# Designing a minibinder for mycothiol acetyltransferase

The target is mycothiol acetyltransferase.

Target sequence: MQIRQAWPDDASAVAGVYVRSWQAAFAGLVPQHYLDAMEPSREESEWKTRIAETRWPSSGVLVAETEAGIVGFAGFGPSQETPAVAEIGTLYAMPEAWGTGIGKQLMLATLTALGQADYTQATLWVLEDNERARRFYEAAGWHADGTAVQDTTGGASLNKLRYRRPVG

Starting binder sequence: SEERAERFLRRVRRRLARMGMSGLLPAFRVYLEAYRERARAAGDPEGDTEDAYGITLFEFMRPVQQ

Every structure and outcome here is computed, and no affinity has been measured.

## The third helix and the tail

What happens when the starting binder, our first baseline, takes L57K and Q66E? Predicted affinity falls sharply, and the candidate cannot be placed reliably on the target. Binder Leu57 normally rests against target Phe26 and Leu29, while Gln66 only grazes target Lys160. Putting a charge against that hydrophobic pair is a plausible cause, though the two mutations are not separated.

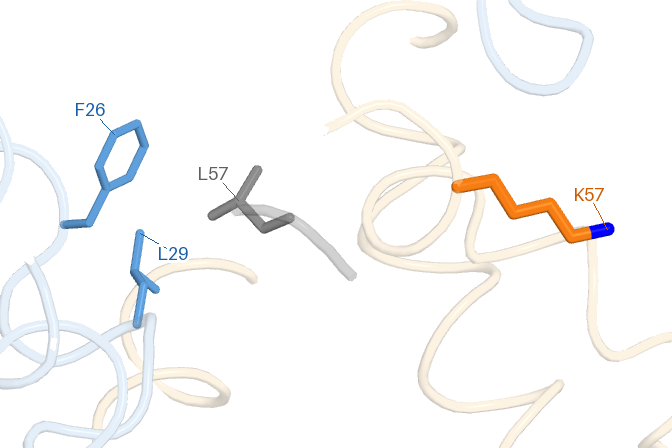
L57K beside target Phe26 and Leu29, overlaid on the earlier pose, with the old side chain gray, the new one orange and target residues blue. Here and below, any dashes link polar atoms that lie close in one sampled model; a bond that most other predictions lack is treated as absent in the text.

Does shortening an acidic side chain with E59D matter? Predicted affinity hardly moves. Binder Glu59 hydrogen-bonds to target Tyr34, which the shorter aspartate scarcely reaches. That bond appears dispensable, or is offset by new contacts from binder Met19 to target Ala25 and binder Phe60 to target Leu158. The baseline stays.

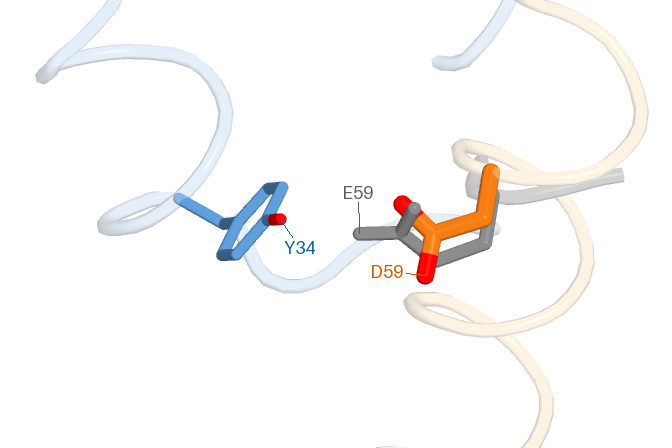
E59D beside target Tyr34.

How does the neighboring position respond to F60I? The candidate is predicted to bind worse and is set aside. Binder Phe60 only brushes target Ala156 and Leu158, whereas isoleucine sits firmly against target Gly154 and Ala156. However, binder Leu57 loses target Phe26 and Leu29, and binder Tyr31 loses target Gly154. The branched side chain may gain its local fit by displacing other parts of the interface.

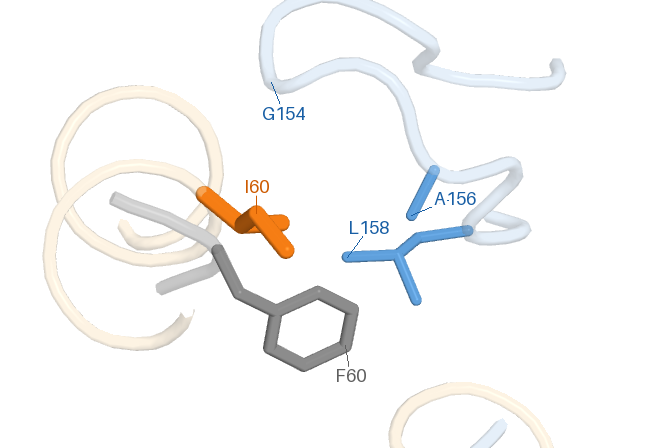
F60I with target Gly154, Ala156 and Leu158.

## The first and second helices

What do L24R, A27Y and Q66W do together? Predicted affinity drops steeply, and no dependable complex emerges. In the baseline, binder Leu24 lies against target Asp129, Ala27 skims target Ala156 through Leu158, and Gln66 is peripheral. Arginine might seem a natural partner for the aspartate, but all three replacements are larger and could crowd the interface. Without a reliable structure, that remains a guess.

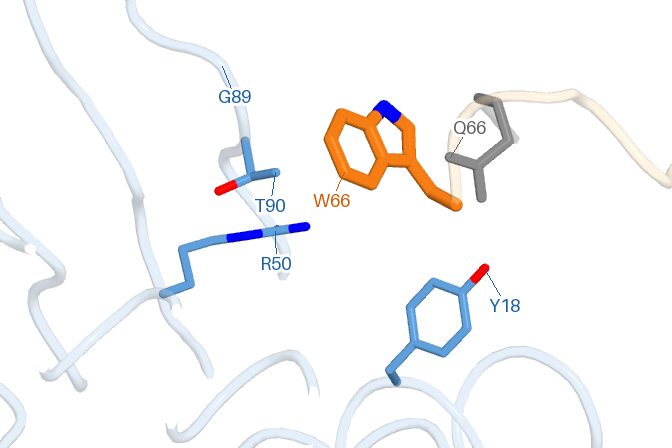
Q66W overlaid on the earlier pose, near target Tyr18, Arg50, Gly89 and Thr90.

Is there room for two tyrosines, through R15Y and G23Y? This candidate is predicted to bind much worse. Binder Arg15 hydrogen-bonds to the backbone of target Ala25 and Ala27; tyrosine gives up those bonds and lies against target Phe26 and Leu29. Binder Gly23 makes a backbone bond to target Glu131, while Tyr23 instead meets target Leu127, Asp129 and Asn130, hydrogen-bonding to the last. Binder Gly20 also loses its backbone bonds to target Glu131 and Arg132. The new contacts apparently cannot replace this network, and the baseline stands.

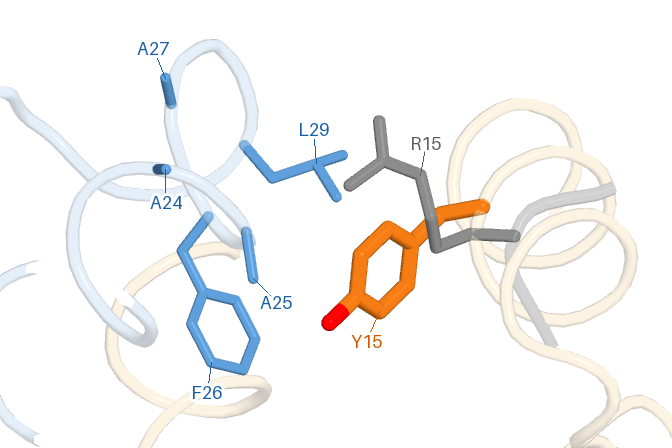
R15Y with target Ala24, Ala25, Phe26, Ala27 and Leu29.

## Around the target's Trp22 and Phe26

What if Q65M replaces an amide with a hydrophobic side chain? Predicted affinity rises, and this candidate becomes the baseline. Binder Gln65 contacts target Tyr18 and Trp22, hydrogen-bonding to the latter. Methionine nestles against target Trp22 and Phe26, and its backbone bonds to target Tyr92. Binder Met19 also trades a backbone bond to target Arg132 for contact with target Ala25 and Phe26. A flexible, nonpolar side chain seems to suit these aromatic rings better.

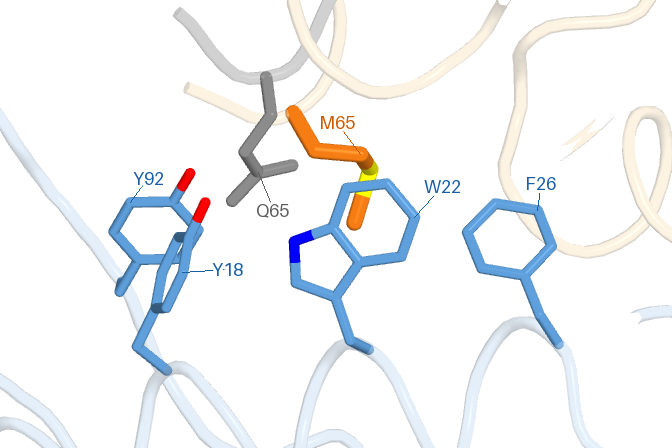
Q65M among target Tyr18, Trp22, Phe26 and Tyr92.

Where does the combination of R11K, A27V and F58V lead? Predicted affinity falls a long way, so none is kept. Lysine at binder position 11 retains contact with target Leu29 but loses arginine's bond to the backbone of target Gly28. Val27, like alanine, meets the target only faintly. Val58 still touches target Trp22, Val30 and Tyr34 but, unlike Phe58, misses Met38. The lost bond and the poorer filling of a hydrophobic pocket could both contribute.

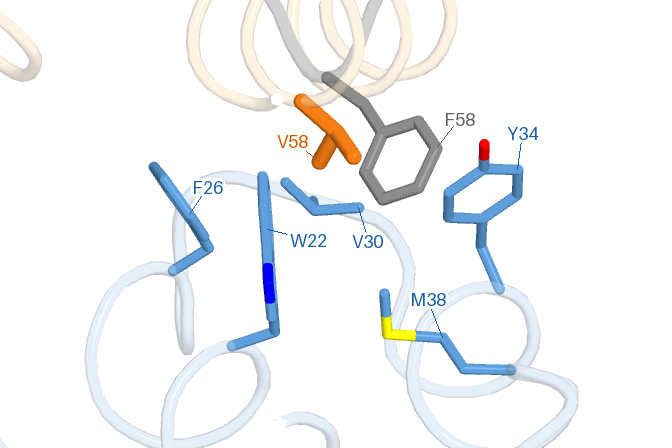
F58V with target Trp22, Phe26, Val30, Tyr34 and Met38.

How does a candidate with V30A, L57F and Q66H compare? It is predicted to bind about as well as the baseline, which stays. Binder Phe57 covers target Phe26 and Leu29 just as leucine does, suggesting that either hydrophobic side chain can serve. Ala30 gives up valine's faint contact with target Gly155 and Ala156, and His66 remains marginal, near target Tyr18.

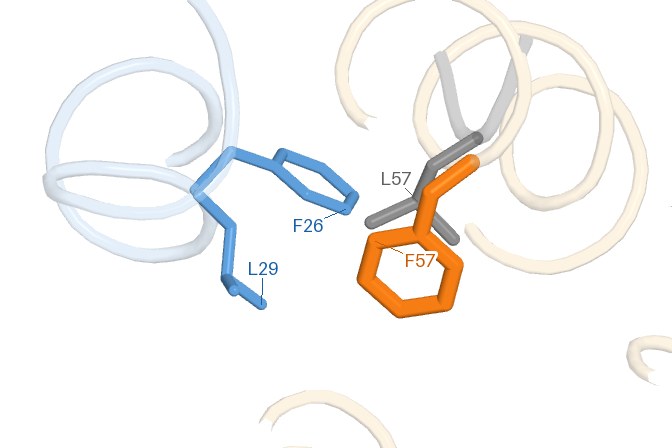
L57F against target Phe26 and Leu29.

## The second helix and the approach to the third

Does exchanging a ring for an amide with Y35Q make a difference? Predicted affinity is essentially unchanged, and the baseline is retained. Neither side chain at binder position 35 has a lasting contact with the target. Binder Met65 loses its backbone bond to target Tyr92 without evident cost, hinting that this bond is not what makes methionine useful.

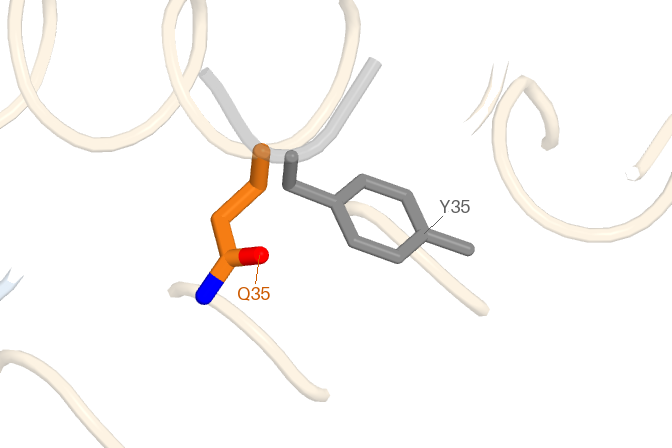
Y35Q, with no target residue close enough to draw.

What follows from P45E, G54A and M65Q? The candidate is predicted to bind far worse and is dropped. Binder position 45 stays clear of the target. Gly54 lies just at the edge of target Leu29 through Pro31, while alanine presses on target Val30, and neighboring binder Ile55 loses target Pro31. Gln65 touches target Trp22 and Tyr92 but lacks methionine's contact with Phe26. Undoing Q65M probably explains some of the loss; the added methyl group or the removed loop proline may explain more.

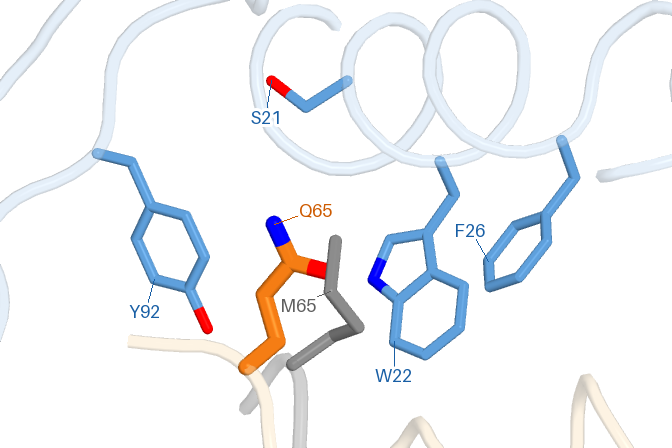
M65Q with target Ser21, Trp22, Phe26 and Tyr92.

What does V30A do by itself? Predicted affinity holds level, and the baseline remains. The slight contact between binder Val30 and target Gly155 and Ala156 disappears. Binder Tyr31 shifts from target Thr153 toward Gly155 and bonds to the backbone of Gly154, while binder Phe60 settles against target Ala156. The binder seems to rearrange along this loop with no net gain.

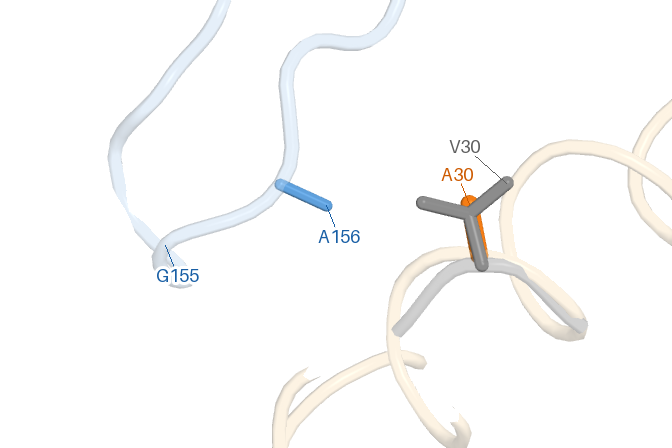
V30A near target Gly155 and Ala156.

## The target's Leu29 and its glycine-rich loop

How do F8L, R11A and M65F fare as a set? Predicted affinity declines steeply, and they are discarded. Binder Phe8 and Arg11 both lean on target Leu29, which their smaller replacements hardly reach, and Arg11's bond to the backbone of target Gly28 is gone. Phe65 keeps methionine's contacts with target Trp22 and Phe26 and adds Ala25, though the backbone bond to Tyr92 is lost. Uncovering Leu29 is a likely cause, so this says little about Phe65 alone.

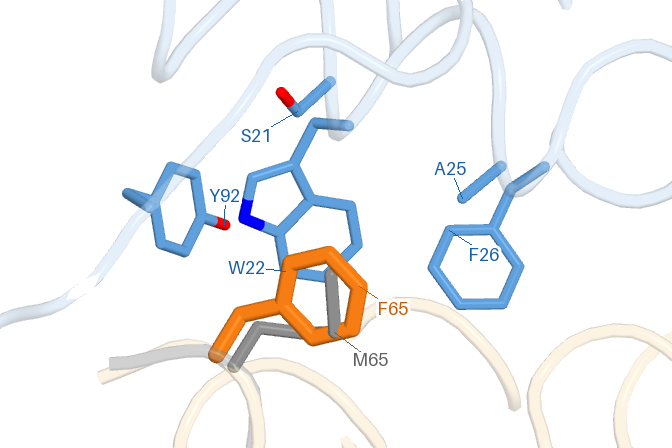
M65F among target Ser21, Trp22, Ala25, Phe26 and Tyr92.

What comes of combining V30A and Y35Q with T56V? The candidate is predicted to bind better, and all three mutations enter the baseline. None of the new side chains holds a contact with the target. Along the target's loop, binder Tyr31 moves from Thr153 and Gly154 to Gly155, binder Phe60 gains Ala156, and binder Pro63 gains Gly154. Elsewhere, binder Gly20 loses its bond to target Glu131. V30A and Y35Q are each neutral alone, so T56V or the combination may help indirectly, perhaps through the binder's internal packing.

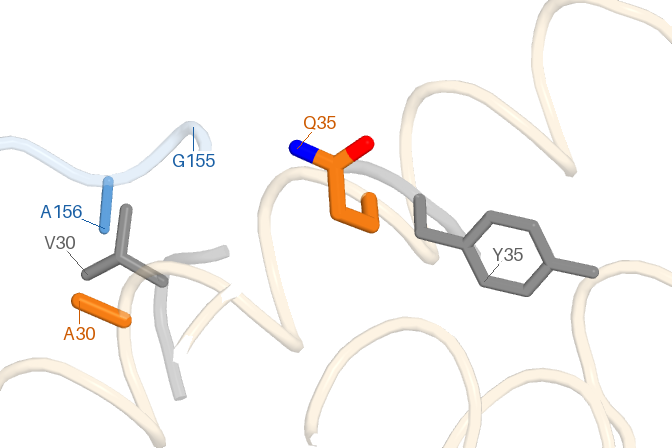
V30A and Y35Q, with target Gly155 and Ala156.

What is the effect of introducing glutamates with G20E and P63E? Predicted affinity falls, leaving the baseline in place. Binder Gly20 bonds backbone to backbone with target Arg132; Glu20 makes such a bond with Glu131 instead and forms salt bridges with target Arg132 and Arg135. Binder Pro63 rests against target Asp151 and Gly154, whereas Glu63 meets Thr153. Binder Arg15 and Met19 also stop leaning on target Ala25. The salt bridges may not repay the loss of glycine's backbone freedom or the placing of an acid near Asp151.

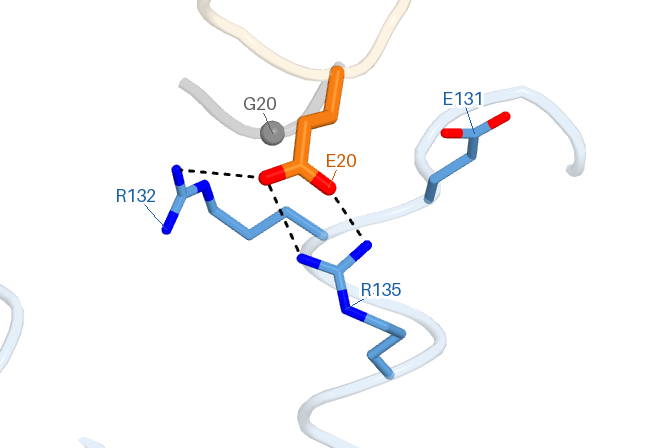
G20E with target Glu131, Arg132 and Arg135.

How does the binder respond to R11H and V64S? It is predicted to bind much worse, with no trustworthy placement on the target, so neither is adopted. Binder Arg11 normally spans target Gly28 and Leu29, and Val64 lies against target Leu127. Histidine lacks arginine's reach, and serine offers a leucine little nonpolar surface; either could be responsible.

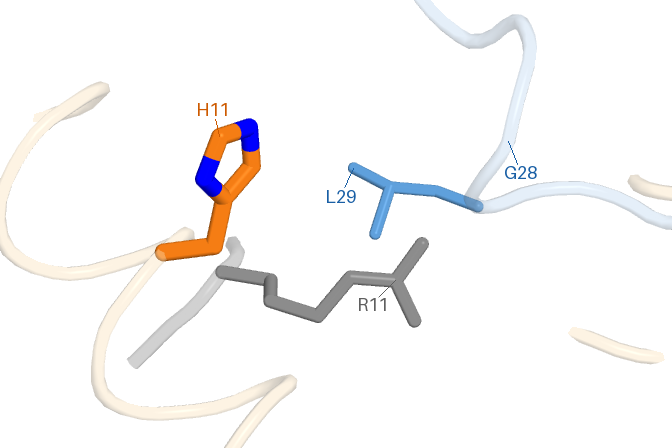
R11H overlaid on the earlier pose, beside target Gly28 and Leu29.

## The faces of the third and first helices

What happens when I55F enlarges one hydrophobic side chain and F60L shrinks another? Predicted affinity falls heavily, and the baseline holds. Binder Ile55 touches target Pro31 and Tyr34, but phenylalanine keeps only Tyr34. Binder Phe60 touches target Ala156 and Leu158, but leucine keeps only Leu158. Shape seems to matter as well as hydrophobicity, although the loss cannot be divided between the mutations.

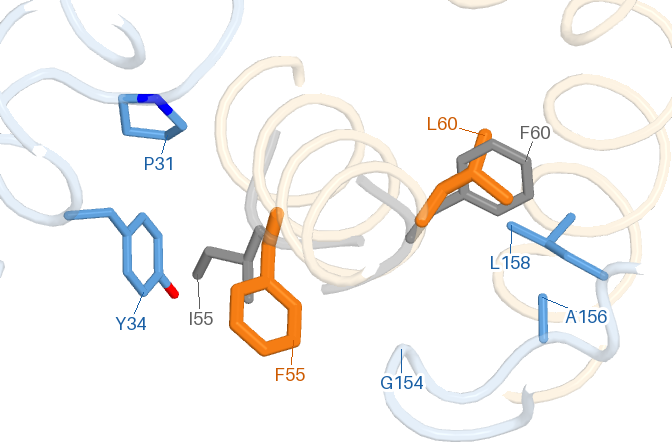
F60L and I55F with target Pro31, Tyr34, Gly154, Ala156 and Leu158.

What does reversing two charges with R13E and R18E do? Predicted affinity rises, and both mutations are carried forward. Neither binder position engages the target before or after. Binder Val12 even loses target Leu29, and binder Arg15 loses its bond to the backbone of target Ala27, so the contacts do not explain the gain. Glutamates might stabilize this arginine-rich helix or improve long-range electrostatics.

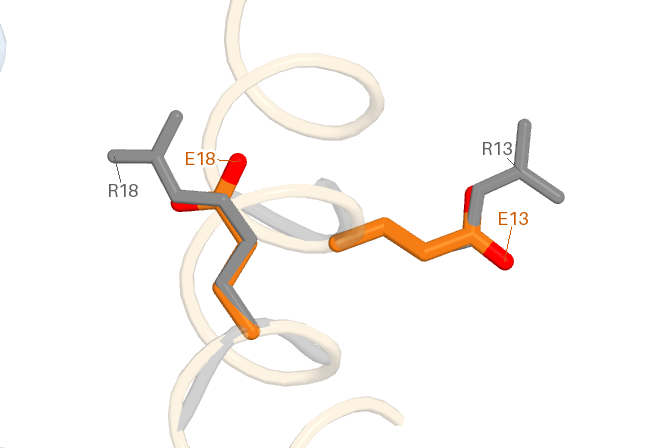
R18E and R13E, with no target residue close enough to draw.

## What this target wants

That last candidate is the best overall, carrying R13E, R18E, V30A, Y35Q, T56V and Q65M. Its interface is modelled with confidence, and it is predicted to bind far better than the starting design.

Final binder sequence: SEERAERFLRRVERRLAEMGMSGLLPAFRAYLEAQRERARAAGDPEGDTEDAYGIVLFEFMRPVMQ

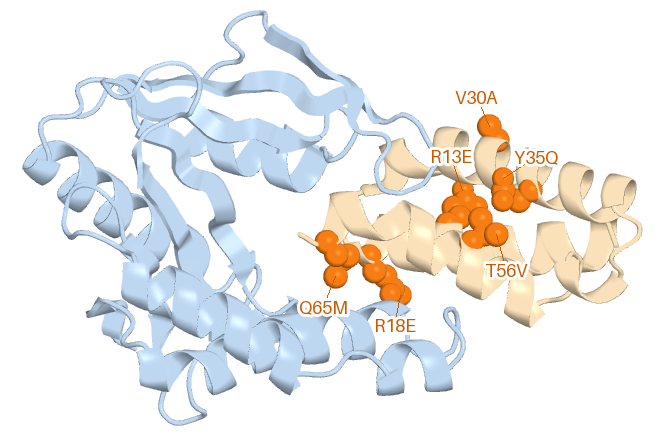
The final complex, with the target pale blue, the binder pale orange and side chains that differ from the start as orange spheres.

The predictions favor hydrophobic coverage of target Trp22, Phe26, Leu29 and Val30. On the binder, that means methionine at 65, leucine or phenylalanine at 57, and retaining Phe8, Met19, Phe58 and Met61. Binder Ile55 suits target Pro31 and Tyr34, Phe60 suits Ala156 and Leu158, and Pro63 and Val64 fit against Asp151 and Leu127, respectively.

The favored designs also keep binder Arg11 and Arg15 reaching the target's backbone at Gly28 and Ala25, and glycines at binder positions 20 and 23, where the backbone meets target Arg132 and Glu131. Much of this evidence comes from combined mutations, so individual requirements remain uncertain.

The predictions argue against charged or small polar side chains at hydrophobic contacts, bulk in the binder's stretch from 20 to 27, and smaller replacements for the interface phenylalanines. Away from direct contact, they favor Glu13 with Glu18, and Ala30 with Gln35 and Val56, each as a group.